# A helical minibinder against RimM

## The starting design and its footprint

The target was ribosome maturation factor RimM from *Criibacterium bergeronii*, and the starting design was a helical minibinder of 88 residues.

Target sequence: MSYKKIRIGKITKAHGLKGEFKVYPYTDDEQTFVGYKKIYIEGINEPFNVKNSRRANGMYICKLAGYDKIEDIEKFLNKFIFIDYEDKRKMAKDEFLIGDLIGLEVFNGDKYIGKVDDVLSYPVNDVIKVLDYDTKEILIPNVKEFVISIDLEKNIMQVKLIEGM

Starting binder sequence: MSESALALQYAMIMLGQMGLTPEELREELERIAREDGDFSDVNVDRIVDLYEDFLNGRLSKADFAKAPSVFGKILMALLRRVRERRRQ

The two are predicted to dock like this:
């Protein structure tokens, strides 16, 4: 186990009533925050499991497993968030970094849909946000039923769309 | 997977992302069932149970495929209503 931890952000304020909180990212690559499943909070030796996180206006909204009310997270406000150094290096190649997905051209078969604008982290599934030419948003769950293939060399993501997406 | 099974899976993922609780889902489904005759006979209890199982990671692909096609339809209708309310 590595003894080294990397500071990745600071908890700034509560978000809503259900234990979400906003995080100001301290990494140069804002996209990397969304991929971490385990974090540490300043002054606390035990790790916390990230249930979900998502990008919002240059910040992130984060939810910890087991912390379901605003009162549960008030003690974390203004504290730094860290990850294990080794966790930064252990992301599997087939579990694409969030930053690798941003900007991919998205197709449903031969039909161009738009570009990946963001990836929203959630407890069950990540959700890919795609913007079309008219800046209309299409939200696509990052599961193999909807994300058919990703080709970083060609800058292409193939998806399957259904009515109502 | 069938289109109805994909619709069910999609709706549960999106509603879960929005933070909808099983009880909030029940309230909304009961409202839809009262207001829309196409859904008046839908088994709300069963959908809420499936949703709770989904949120806790207990559903598989087979569970989506076995579900009645009306489950995906009512959840997609709910998702549409929620998205419309957010645009106001």

All structures and binding outcomes here were predicted by computer, not measured.

The binder lay with helix 1 across a patch of strands and loops in the target's C-terminal half. Its Leu6 rested against the target's Glu145, Phe146, Lys160 and Ile162. A turn further on, binder Tyr10 sat among the target's Pro141, Phe146, Ile162 and Met165 and hydrogen-bonded to the backbone of Leu139. Binder Ile13, Met14 and Gln17 continued this stripe toward the target's Tyr122, while Met1 and Gln9 touched the target's Glu145.

Other helices supplied the edges. Binder Phe54 met the target's Val124, Lys61 formed a salt bridge with the target's Glu145, and Met76 and Arg83 reached the target's Gly164. Each variant made one swap in the binder and was compared with the parent, meaning the best design up to that point.

## The N-terminus and helix 1

L6A was predicted to be damaging. In helix 1, leucine had reached the target's Glu145, Phe146, Lys160 and Ile162, whereas alanine touched only Phe146. A methyl group probably covered too little of this surface, where nonpolar side chains lie beside the carbon stems of charged ones. The parent kept Leu6.

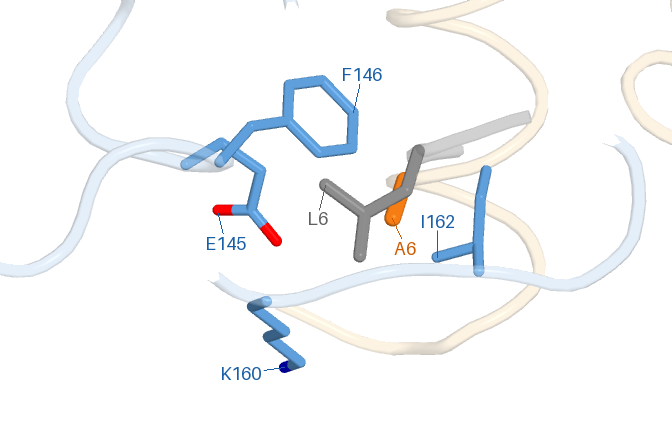
The L6A swap beside the target's Glu145, Phe146, Lys160 and Ile162, with the old side chain in gray, the new one in orange and target residues in blue. Dashes in these pictures mark polar contacts in a single prediction; the text goes by what most predictions agree on, which may be fewer bonds.

M1R, in the binder's N-terminal loop, was predicted to be tolerated. Methionine had leaned on the target's Glu145. Arginine could in principle pair with that carboxylate, but it made no lasting contact with the target. The terminal contact therefore seemed to matter little, and the swap was not kept.

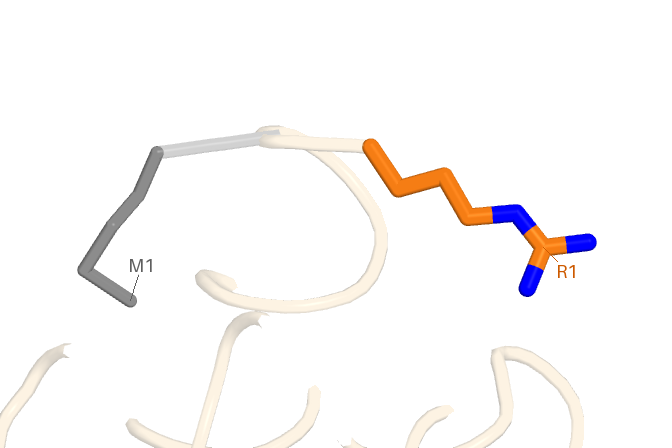
The M1R swap, with the old binder overlaid on the new pose and no target residue near enough to draw.

For Y10H, the prediction was severely damaging. Tyrosine had combined a hydrogen bond to the target's Leu139 backbone with packing against Pro141, Phe146, Ile162 and Met165. With histidine, the binder could not be placed reliably, so no new contacts could be read. The shorter, more polar ring was probably a poor match for this hydrophobic site and unable to reach the same backbone partner. Tyr10 stayed.

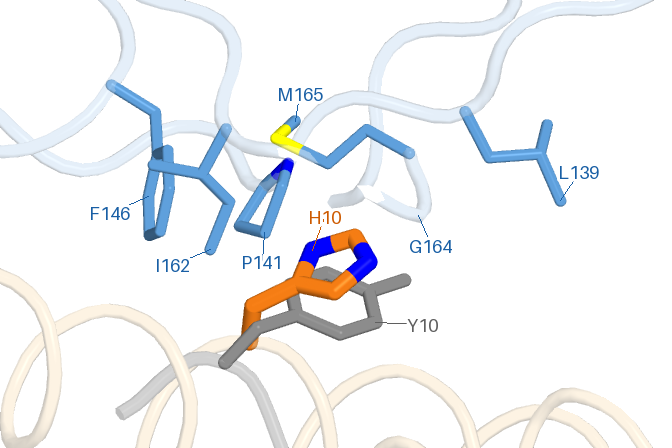
The Y10H swap among the target's Leu139, Pro141, Phe146, Ile162, Gly164 and Met165.

## Helix 5 and its neighbor, helix 1

The helix 5 swap M76R was predicted to be damaging. Methionine had lain against the target's Gly164, while arginine hydrogen-bonded to the backbone of Glu163. The binder shifted, bringing its Gln17 against the target's Val127 and breaking the bond between its Tyr10 and the target's Leu139. The new polar contact apparently did not make up for the lost packing and altered seating, so the parent stood.

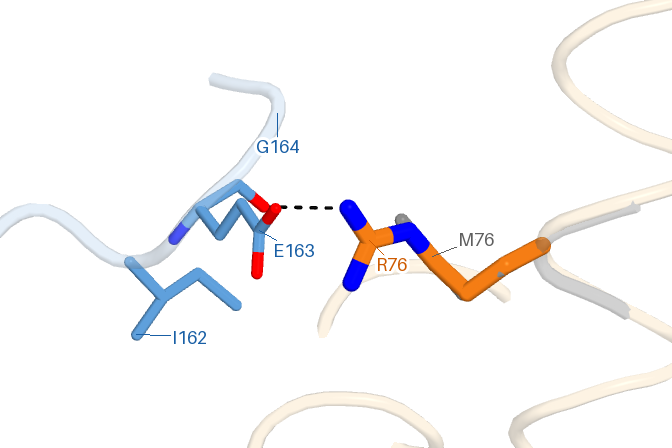
The M76R swap near the target's Ile162, Glu163 and Gly164, with the old binder overlaid on the new pose.

M76G was also predicted to be damaging, and was discarded. With the side chain gone, the contact with the target's Gly164 disappeared and the binder again moved. Glycine also tends to destabilize helices. Taken with the arginine result, this suggested that methionine's nonpolar bulk helped seat the binder against that loop.

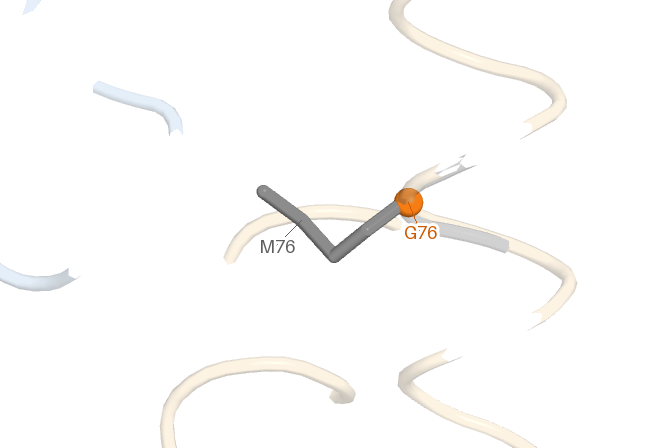
The M76G swap, with the old binder superposed on the new pose and no target residue within drawing range.

Further along helix 5, R83M was predicted to be tolerated. Arginine's hydrogen bond to the target's Gly164 backbone gave way to a glancing contact between methionine and the target's Leu139. The pose moved, and binder Ile13 lost touch with the target's Asn125. These changes had little net effect, and the parent was retained.

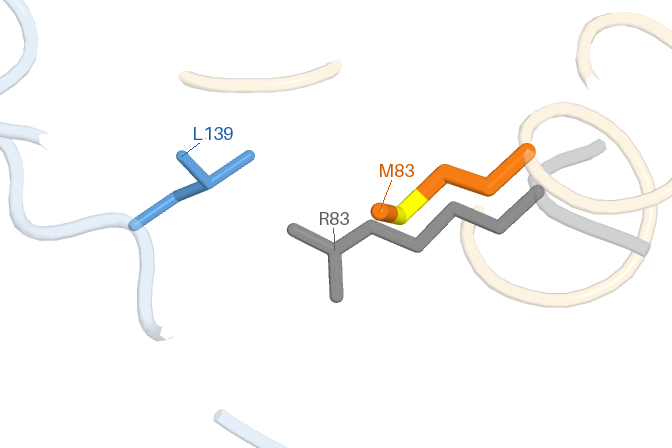
The R83M swap near the target's Leu139, with the old binder overlaid on the new pose.

I13V, in helix 1, was predicted to be tolerated as well, and was not adopted. Valine is one carbon smaller than isoleucine but similarly branched, and it kept the contacts with the target's Asn125 and Pro141. The binder shifted and its Tyr10 lost the bond to the target's Leu139. Losing that bond was thus not always costly, which cautioned against blaming it alone for the M76R result.

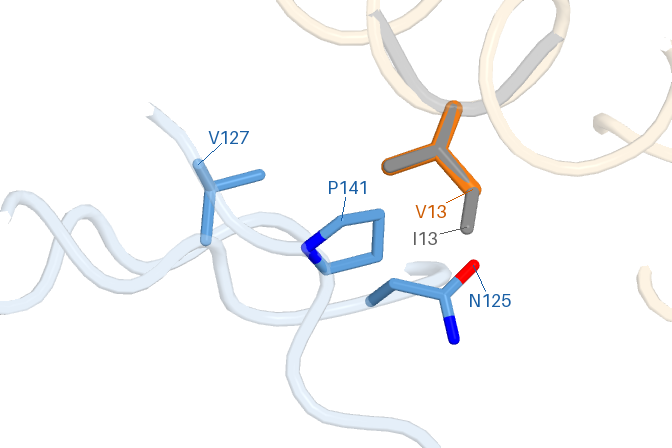
The I13V swap beside the target's Asn125, Val127 and Pro141, with the old binder superposed on the new pose.

The prediction for R83F was neutral: the swap was tolerated. Phenylalanine gave up the hydrogen bond to the target's Gly164 backbone and only grazed Leu139, much as methionine had. Both results suggested that this helix 5 position was peripheral, with little to gain from a hydrophobic side chain. Arg83 remained in the parent.

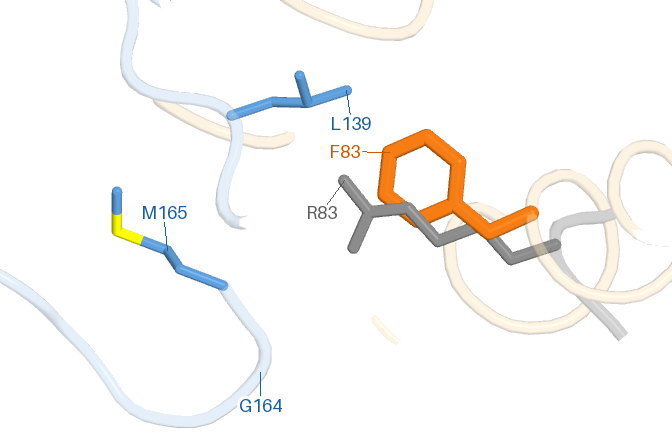
The R83F swap near the target's Leu139, Gly164 and Met165.

## Helix 1 and helix 2

L6W was predicted to be damaging. Where leucine had fitted against the target's Glu145, Phe146, Lys160 and Ile162, tryptophan left the binder without a dependable pose. The large, rigid indole may have been too bulky for the space, although there were no reliable contacts to confirm this. The swap was dropped.

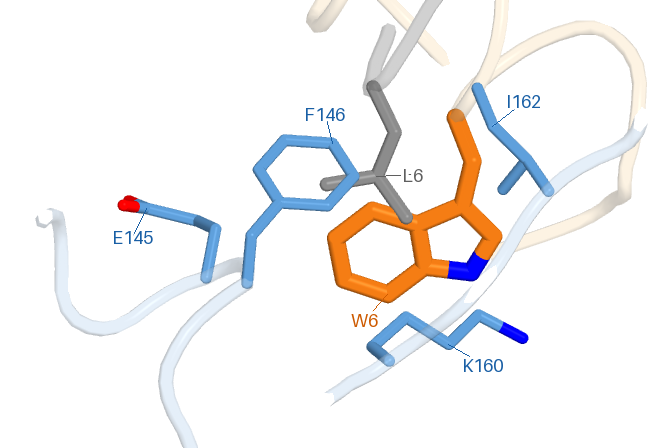
The L6W swap beside the target's Glu145, Phe146, Lys160 and Ile162.

Binding was again predicted to suffer with L6V, a damaging swap. Valine still met the target's Phe146 and Ile162 but no longer reached Glu145 or Lys160. The binder also shifted, and its Tyr10 lost the hydrogen bond to the target's Leu139. With alanine, valine and tryptophan all falling short, the site appeared to select for leucine's size and shape, beyond simple hydrophobicity. Leu6 was kept.

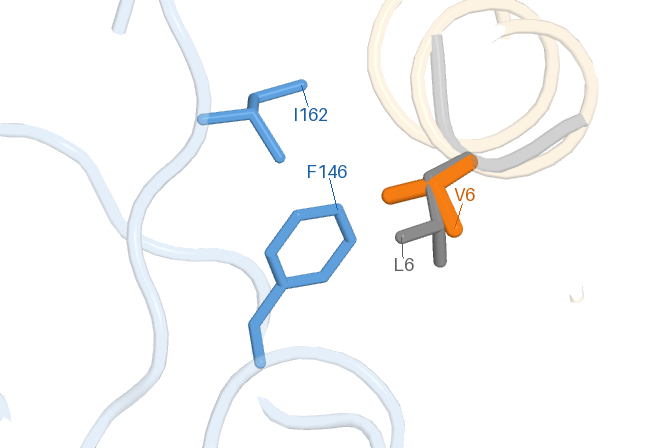
The L6V swap against the target's Phe146 and Ile162, with the old binder overlaid on the new pose.

In helix 2, E24W was predicted to be advantageous. Neither the glutamate nor the tryptophan held a persistent contact with the target, so the contacts did not explain the gain. The swap removed a negative charge and added a large aromatic ring, and any effect may have been indirect. This variant became the parent.

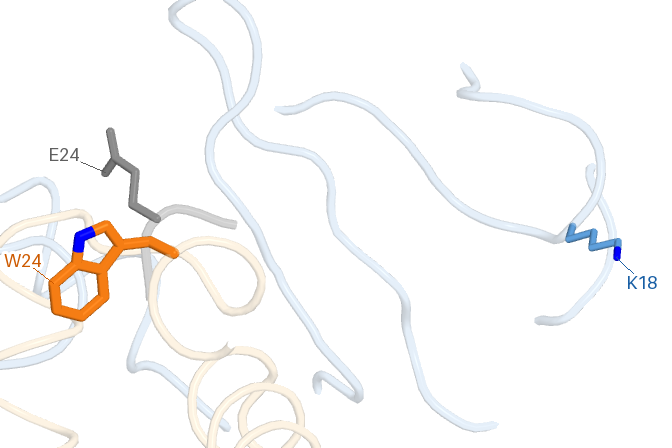
The E24W swap, with the target's Lys18 drawn.

Y10L, made on that new parent, was predicted to be severely damaging. Tyrosine's packing against the target's Pro141, Phe146, Ile162 and Met165, and its bond to Leu139, gave way to a complex with no trustworthy pose. Leucine offered hydrophobicity and histidine had offered a polar ring, yet neither sufficed. The site probably needed tyrosine's length and broad aromatic face, perhaps helped by its hydroxyl. The parent kept Tyr10.

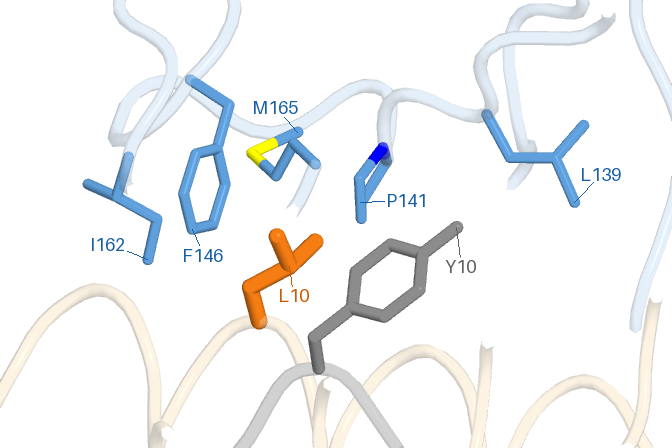
The Y10L swap among the target's Leu139, Pro141, Phe146, Ile162 and Met165.

## The flanks of helix 1 and a binder loop

Q9Y was predicted to be advantageous. Glutamine at this helix 1 position had touched only the target's Glu145, whereas tyrosine spread across Val143, Glu145 and Phe146. Its ring likely covered nonpolar surface that glutamine had left open, extending the patch held by the binder's Leu6 and Tyr10. The swap joined E24W in the parent.

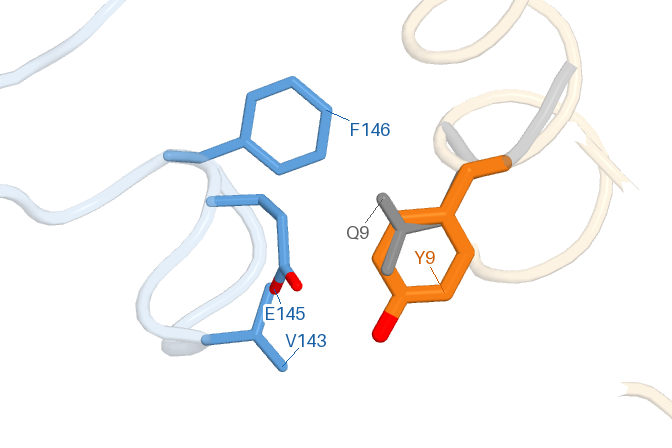
The Q9Y swap against the target's Val143, Glu145 and Phe146.

Two turns along the helix, Q17N was predicted to be advantageous. In the current parent, glutamine rested on the target's Tyr122 and hydrogen-bonded to the backbone of Asn125. Asparagine kept both interactions and added a bond to the backbone of Val124. Binder Ile13 also gained contact with the target's Val124 and Asn125, and binder Phe54 with Val124, restoring some contacts seen at the start. The shorter amide plausibly let this target loop settle closer to the binder. The swap was carried forward.

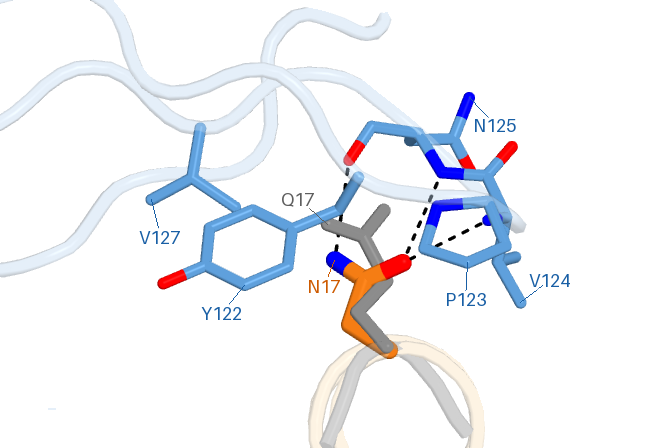
The Q17N swap beside the target's Tyr122, Pro123, Val124, Asn125 and Val127.

S60T, in a binder loop, was predicted to be tolerated. Neither serine nor threonine engaged the target consistently, so the extra methyl group presumably had nothing there to pack against. The parent was unchanged.

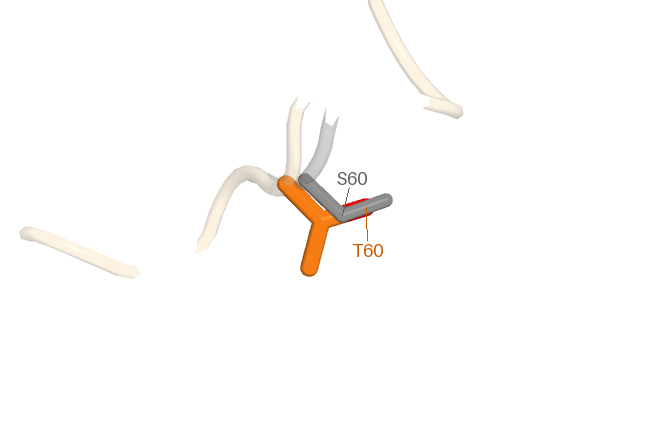
The S60T swap, with no target residue close enough to show.

## The resulting design

The best design carried Q9Y, Q17N and E24W. It was predicted to bind far better than the start, and its interface was modelled with confidence.

Final binder sequence: MSESALALYYAMIMLGNMGLTPEWLREELERIAREDGDFSDVNVDRIVDLYEDFLNGRLSKADFAKAPSVFGKILMALLRRVRERRRQ

In this complex, binder Glu3 formed a salt bridge with the target's Lys160, and Lys61 retained its bridge with the target's Glu145. Binder Tyr9 lay on the target's Val143 and Glu145, though its contact with Phe146 did not persist. Met1 and Arg83 no longer featured in the interface.

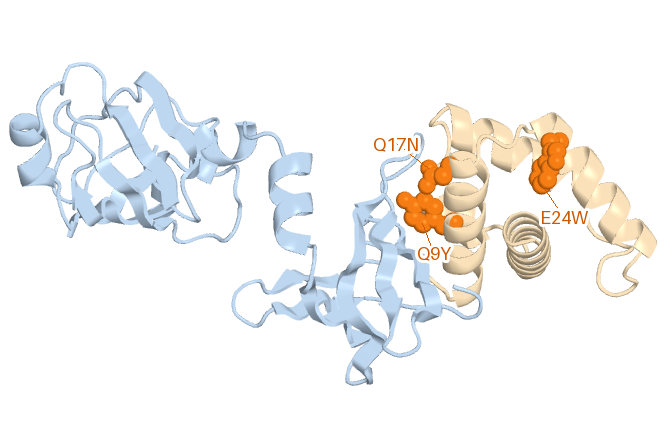
The whole final complex, with the target in pale blue, the binder in pale orange and the side chains that differ from the start as orange spheres.

## What RimM asks of a binder

The predictions favored a helix anchored by tyrosine at binder position 10, among the target's Pro141, Phe146, Ile162 and Met165, with leucine at position 6 beside Phe146 and Ile162. They favored tyrosine at position 9 to cover the target's Val143 and Glu145, and a short amide at position 17 to bond with the backbone of the target's Val124 and Asn125. Position 13 accepted either isoleucine or valine, while position 76 did best with methionine against the target's Gly164. Tryptophan at position 24 was favored for reasons that remained unclear.

The swaps predicted to cost binding, and so to avoid, were histidine or leucine at position 10, smaller or much bulkier side chains at position 6, and arginine or glycine at position 76. Binder positions 1, 60 and 83 were indifferent to the swaps tried. The interface contacts of Glu3, Met14, Phe54 and Lys61 were never tested by substitution.